Client: My target is a HEPN domain-containing protein from Candidatus Nomurabacteria: MSNQELIKFWFNSSKKDWEVVAVLMRSKSYMHALFFSHLSLEKYLKGMIVSNGGESPISHDLLLLAKRAKINLTDEHAKLLYEVNAFNIKARYDDYKNSFYKKATSEFTKKYISKINKFIIWLKKQ

The starting nanobody is: QVQLVESGGGLVQPGRSLRLSCAASGYIFDVFVMAWYRQAPGKQRELVASIDGDGDTEYADSVKGRFTISRDNGKNTVYLQMNSLKPEDTAVYYCNVGLPDYWGQGTQVTVSS

The predicted pose of the binder on its target:
Amino acid sequence: MSNQELIKFWFNSSKKDWEVVAVLMRSKSYMHALFFSHLSLEKYLKGMIVSNGGESPISHDLLLLAKRAKINLTDEHAKLLYEVNAFNIKARYDDYKNSFYKKATSEFTKKYISKINKFIIWLKKQ
Amino acid sequence: QVQLVESGGGLVQPGRSLRLSCAASGYIFDVFVMAWYRQAPGKQRELVASIDGDGDTEYADSVKGRFTISRDNGKNTVYLQMNSLKPEDTAVYYCNVGLPDYWGQGTQVTVSS
């Protein structure tokens, strides 16, 4: 796979995951929408790493990926990525999954989907 | 899948106003970042204005104070109010969802005497 094809792969895969977020939001599957919003952002950052000539690491850690993509995060962005990390990695155990499911209300989920959407638009400007 | 349809473009004299509309499909329109871009002949497409799910806005320096982006989530519609239009505002204007990066077909705005 050429470098340009690899770059397109990551960005297209990110796009596909965000399309899943939209479907899950319509069906009110909020916990899963948050999970896929993390996946979409992870893949977008991996696309940026490859675009910079780097190798994409095997990682779900958004802060690590942002560092590898050489992004100068604001404090607010770094806090967002720290919080969003939990949507993929922190579904640990029955109690934690149940707690996260209850926490993923419509209002909570819309708040984070909006913040992640805005952050990716900010990334496109870098 | 999101579908975007722009309207409201046209030919106007300098100093006049236009209001562009973008009808967006989809239940969750209110959480997506929506934007207006423009592309003049022979130039790159540039961001004009954006609005996020919280209603926070951002503008290109060239349009600040003259253009206003707004959204009506009940109608799934994003607007661009363009006041004090100048010949350099002449372009095709595109509605955009920032992610998953969907684009409308565009509407022509021409500012000419």

How does it sit?

Consultant: All structures and outcomes here are computed, not measured. Numbering runs sequentially along each chain, without an antibody scheme.

The nanobody lies across target helices. In CDR1, Val31 rests on target Lys110 and Ile113, and Phe32 on target Trp18, Ala22 and Asn117. Acidic CDR2 residues pair with target Lys118 and Lys125. In CDR3, Leu99 and Pro100 lean on target Trp18.

Client: What does Val31Ile do in CDR1?

Consultant: Predicted binding is weaker. The extra carbon may fit poorly beside target Lys110 and Ile113, but the mutant has no reliable pose to inspect.

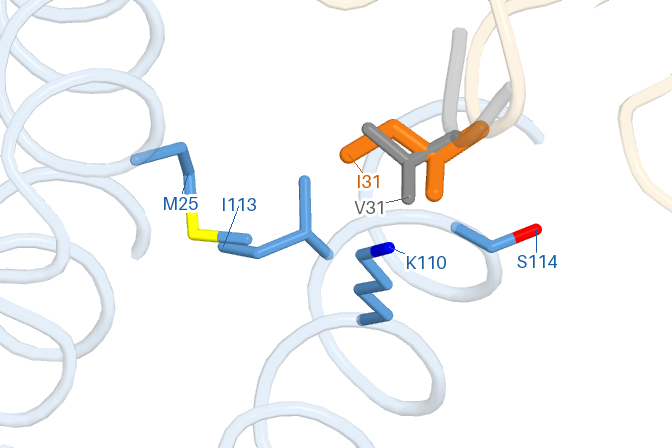
Val31Ile, old side chain gray and new orange, with target Met25, Lys110, Ile113 and Ser114 in blue. The close-ups each come from a single predicted structure, whose polar contacts are dashed; the text follows the consensus of the predictions, so the two can differ.

Client: And Pro100Val, in CDR3?

Consultant: The modelled interface deteriorates sharply. Proline nestles against target Lys15, Trp18 and Glu19. Valine is similar in size but lacks the ring that probably shapes the loop.

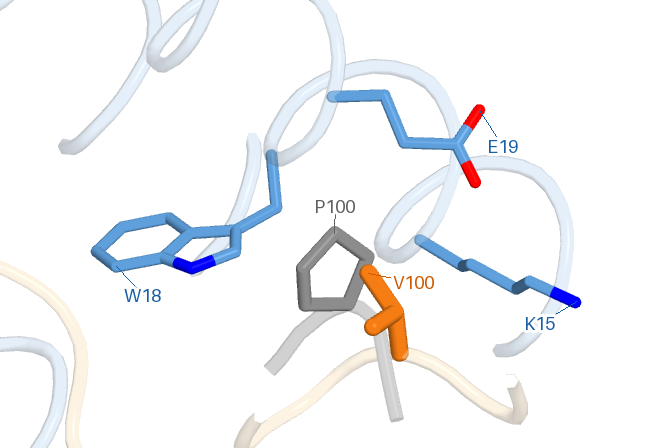
Pro100Val with target Lys15, Trp18 and Glu19.

Client: Tyr27Phe, in CDR1?

Consultant: It weakens predicted binding. Tyrosine lies against target Arg26, and since only the hydroxyl is removed, a polar tip seems useful here. The mutant's placement is uncertain.

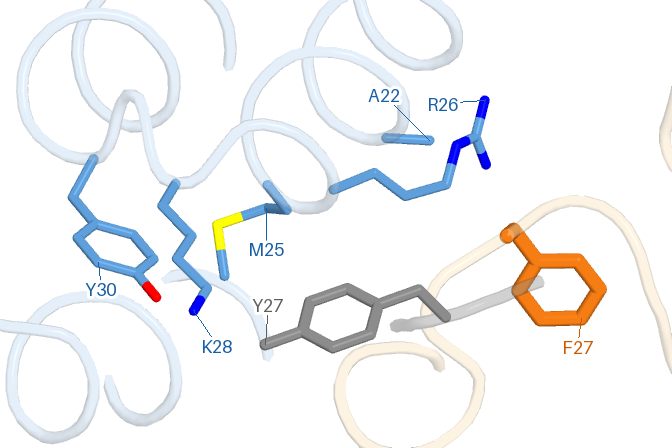
Tyr27Phe, overlaid on the parent's pose, with target Ala22, Met25 and Arg26.

Client: What about Pro100Ala?

Consultant: Predicted binding is much weaker, with no trustworthy pose. Both alanine and valine fall short, suggesting that proline's rigid ring matters beside target Trp18.

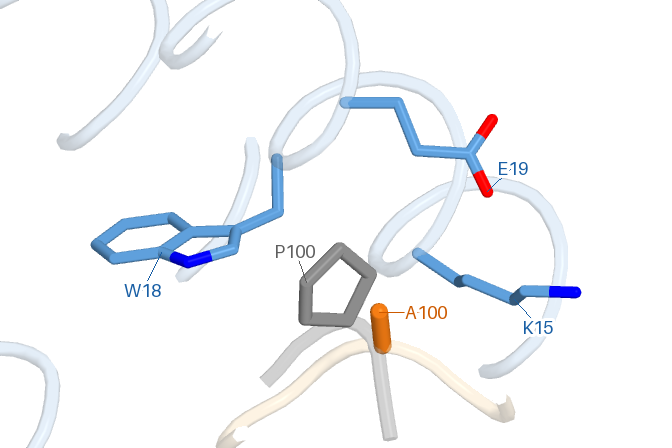
Pro100Ala with target Lys15, Trp18 and Glu19.

Client: Tyr102Ile, further along CDR3?

Consultant: The modelled interface deteriorates. Tyrosine touches target Lys15 and Glu19 and hydrogen-bonds to the latter. The new contacts are unclear, but isoleucine's side chain cannot supply that bond.

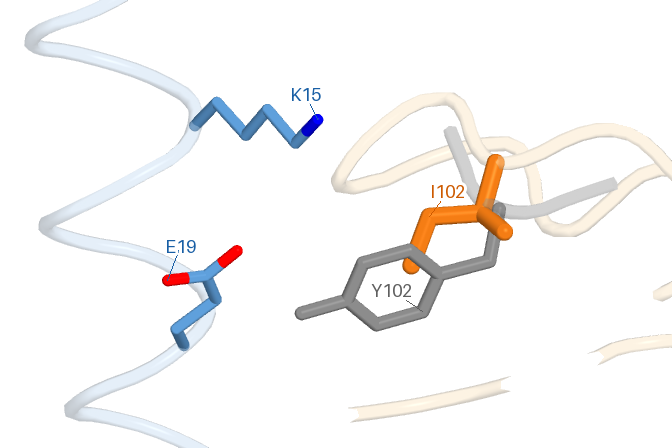
Tyr102Ile with target Lys15 and Glu19.

Client: How does Asp52Tyr + Asp56Glu fare in CDR2?

Consultant: Predicted binding is stronger, and this mutant becomes the parent. Beforehand, both aspartates form salt bridges with target Lys118. Glu56 keeps its bridge and Tyr52 lies against the lysine, while binder Val33 loses touch with it. A ring along the lysine's hydrocarbon stem plus an acid at its tip may suit it better, though neither substitution can be credited alone.

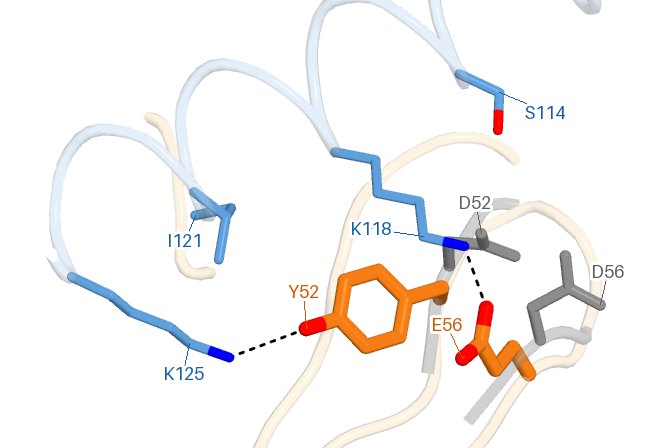
Asp52Tyr + Asp56Glu with target Ser114, Lys118, Ile121 and Lys125.

Client: Asp101Gly, in CDR3?

Consultant: The modelled interface deteriorates badly, leaving no dependable pose. In this parent the aspartate only grazes target Lys15 and Lys124, so contacts don't explain the loss. Glycine may loosen the loop.

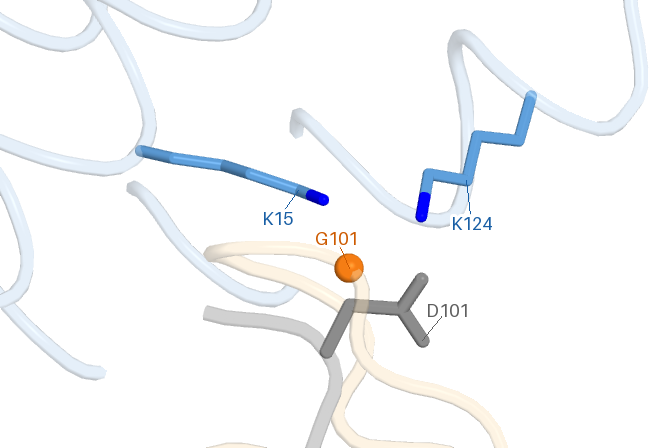
Asp101Gly with target Lys15 and Lys124.

Client: Val33Arg, in CDR1?

Consultant: The modelled interface improves, making this the new parent. Like valine, arginine touches target Ile121 and makes a backbone hydrogen bond to target Asn117. Elsewhere, binder Leu99 gains packing with target Ile121, while binder Tyr102 loses its packing with target Glu19. The benefit may therefore be indirect.

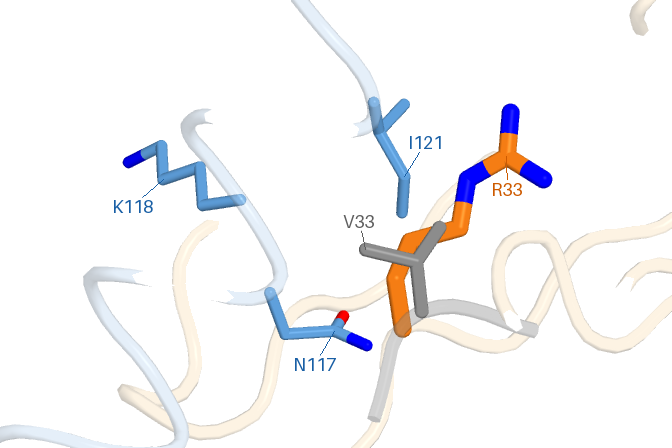
Val33Arg with target Asn117, Lys118 and Ile121.

Client: What happens with Asp54Gln in CDR2?

Consultant: Predicted binding is essentially unchanged, so the parent stays. A salt bridge to target Lys118 and a backbone hydrogen bond to target Ser114 give way to packing against that serine. Perhaps binder Glu56 satisfies the lysine well enough.

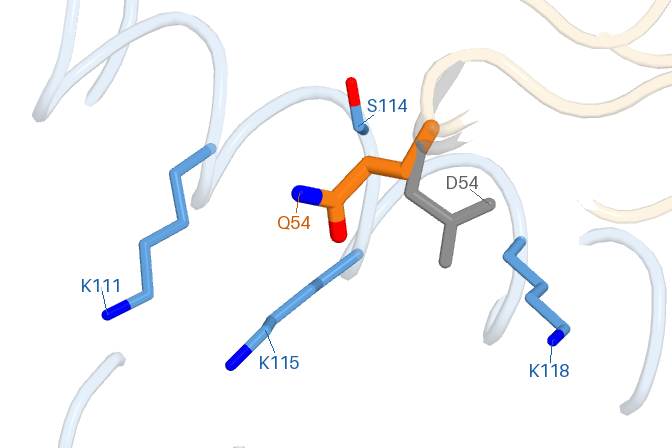
Asp54Gln with target Lys111, Ser114, Lys115 and Lys118.

Client: Phe29Thr + Val31Ile, both in CDR1?

Consultant: Predicted binding is far weaker, and the pose is unresolved. Phe29 has no lasting target contact but might brace the loop that holds Val31 against target Lys110 and Ile113. Val31Ile alone is unfavorable in the starting design, so both could contribute.

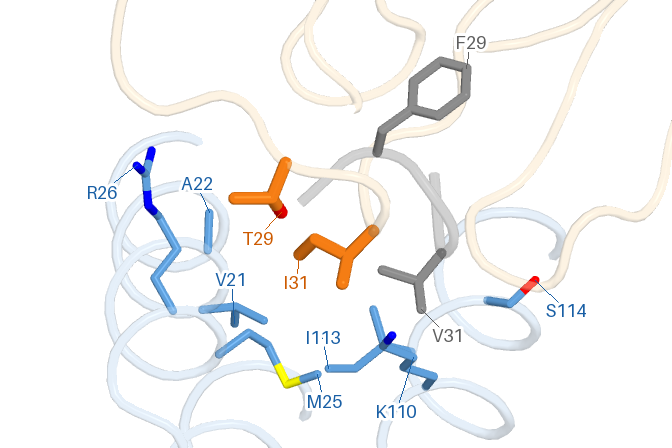
Phe29Thr + Val31Ile with target Met25, Arg26, Lys110 and Ile113.

Client: And Glu56Met + Leu99Gln, spanning CDR2 and CDR3?

Consultant: The modelled interface deteriorates. Methionine touches target Lys118 but forfeits the salt bridge. Glutamine keeps leucine's backbone hydrogen bonds and its packing with target Trp18 and Ile120, trading contact with target Ile121 for a hydrogen bond to target Lys124. Either the lost charge or the reduced hydrophobic cover could be responsible.

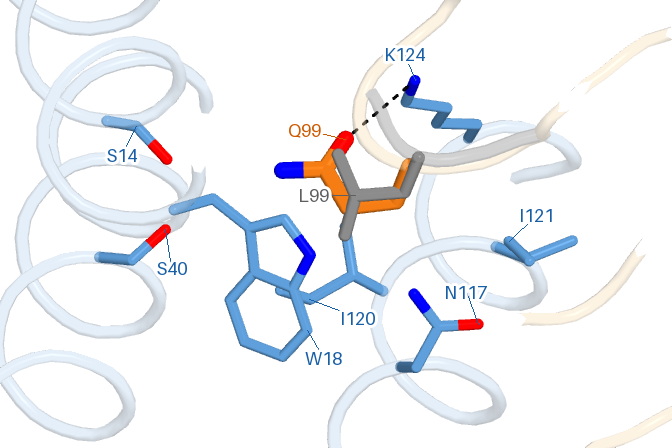
Leu99Gln with target Trp18, Asn117, Ile120, Ile121 and Lys124.

Client: Ile28Asp, in CDR1?

Consultant: This strengthens predicted binding and is carried forward. Isoleucine rests on target Met25 and Arg26, whereas aspartate merely brushes the arginine. Contacts alone don't account for the gain, though a negative charge may suit this basic neighborhood.

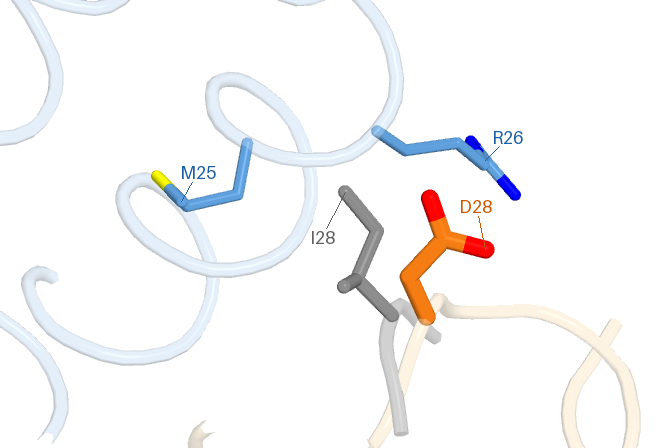
Ile28Asp with target Met25 and Arg26.

Client: What does Leu99Ala do?

Consultant: Predicted binding is weaker. Alanine still reaches target Asn117 and Ile120, but loses the packing with target Trp18 and Ile121 and the backbone bond to that tryptophan. Although binder Pro100 gains contact with target Glu19, this hydrophobic patch apparently needs leucine's bulk.

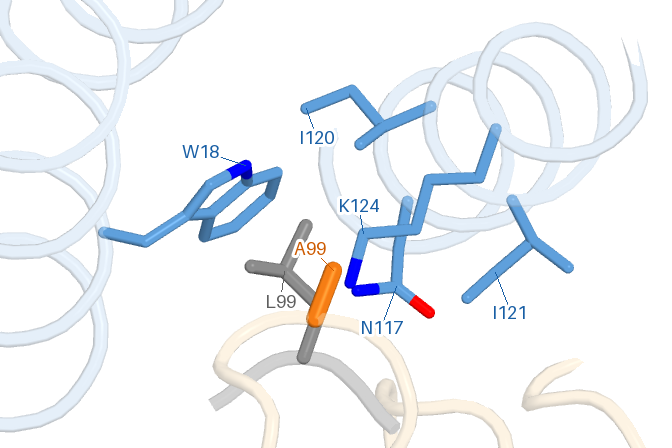
Leu99Ala with target Trp18, Asn117, Ile120 and Ile121.

Client: How about Val31Ile on the current parent?

Consultant: The modelled interface deteriorates. Isoleucine stays against target Lys110 and Ile113 but exchanges target Ser114 for Met25, and binder Asp54 loses its backbone bond to that serine. The larger side chain may nudge the loops out of place.

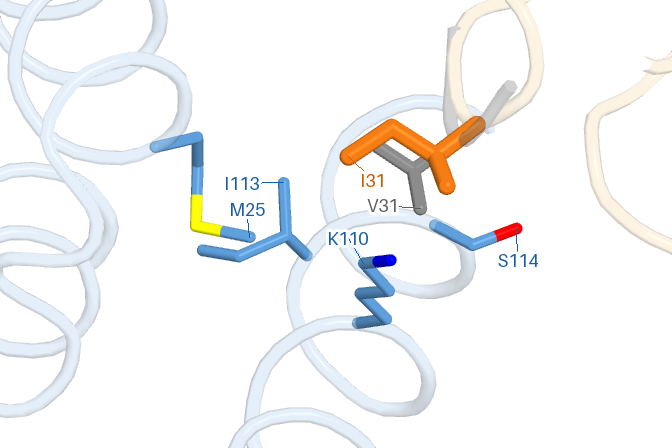
Val31Ile with target Met25, Lys110, Ile113 and Ser114.

Client: Tyr52Pro + Gly53Ser, in CDR2?

Consultant: Predicted binding becomes much weaker, with no credible pose. Tyr52 covers target Lys118 and Ile121, while Gly53 skims target Ser114. The aromatic ring is gone, and either substitution could also distort the turn.

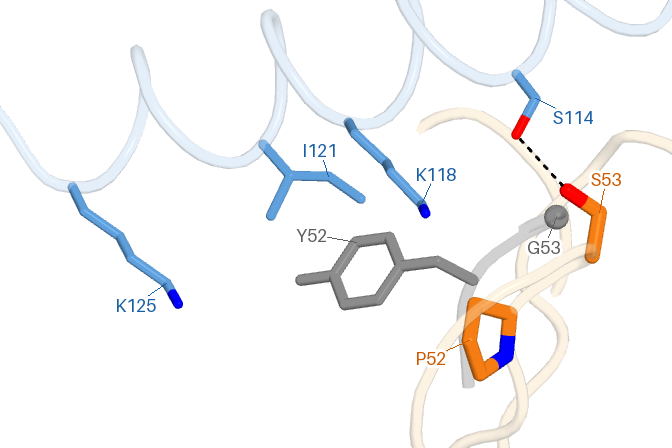
Tyr52Pro + Gly53Ser with target Ser114, Lys118 and Ile121.

Client: And Val31Gln?

Consultant: The modelled interface deteriorates markedly. Of valine's target partners, Lys110, Ile113 and Ser114, glutamine retains only the lysine, and binder Asp30 loses its salt bridge there. Taken with isoleucine, this suggests a spot suited to a compact, nonpolar side chain.

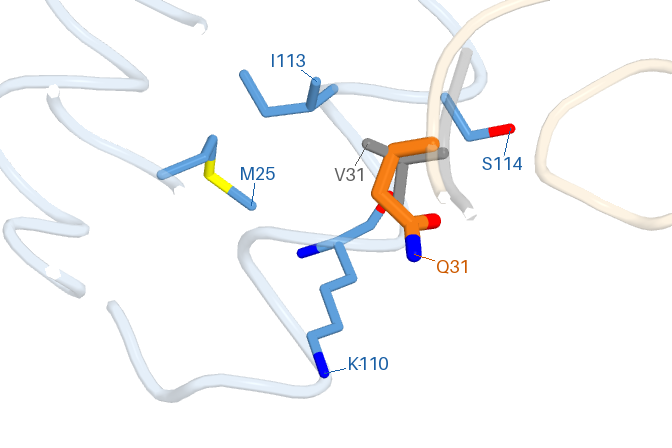
Val31Gln with target Met25, Lys110, Ile113 and Ser114.

Client: What about Tyr52Leu?

Consultant: Predicted binding is far weaker, and the mutant cannot be placed reliably. Hydrophobicity alone seems insufficient: tyrosine's flat ring probably covers target Lys118 and Ile121 in a way branched leucine cannot.

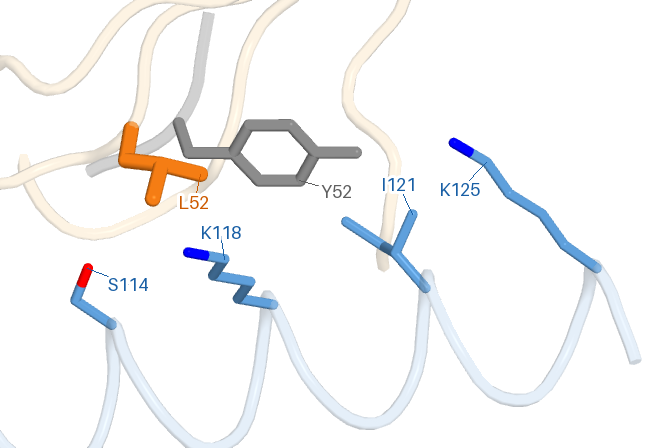
Tyr52Leu with target Ser114, Lys118, Ile121 and Lys125.

Client: Which design is best overall?

Consultant: The one carrying Ile28Asp + Val33Arg + Asp52Tyr + Asp56Glu. Its interface is modelled with confidence, and its predicted binding is far stronger than the starting design's.

Its sequence is: QVQLVESGGGLVQPGRSLRLSCAASGYDFDVFRMAWYRQAPGKQRELVASIYGDGETEYADSVKGRFTISRDNGKNTVYLQMNSLKPEDTAVYYCNVGLPDYWGQGTQVTVSS

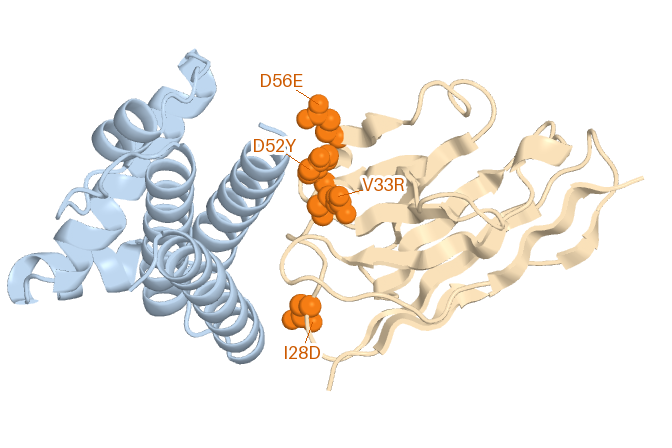
The final complex, target pale blue and binder pale orange, with Ile28Asp + Val33Arg + Asp52Tyr + Asp56Glu as orange spheres.

Client: So what does this target want from a binder?

Consultant: The predictions favor a closely fitted nonpolar center. That means binder Phe32, bulky Leu99 and rigid Pro100 around target Trp18, compact Val31 against target Ile113, and aromatic Tyr52 over target Lys118 and Ile121. Binder Arg33 and Leu99 add backbone hydrogen bonds to target Asn117.

Around that center, they favor acids facing lysines: binder Asp30 with target Lys110, Glu56 with target Lys118, and Glu58 with target Lys125. Binder Tyr27 and Tyr102 hydrogen-bond to target Glu19, and aspartate is preferred to isoleucine at binder position 28, while position 54 tolerates glutamine.

In the binder, they argue against enlarging Val31, shrinking Leu99, removing Tyr27's hydroxyl, or making Tyr52 or Tyr102 aliphatic. They also disfavor valine or alanine at position 100 and glycine at 101, where the shape of CDR3 may matter as much as direct contact.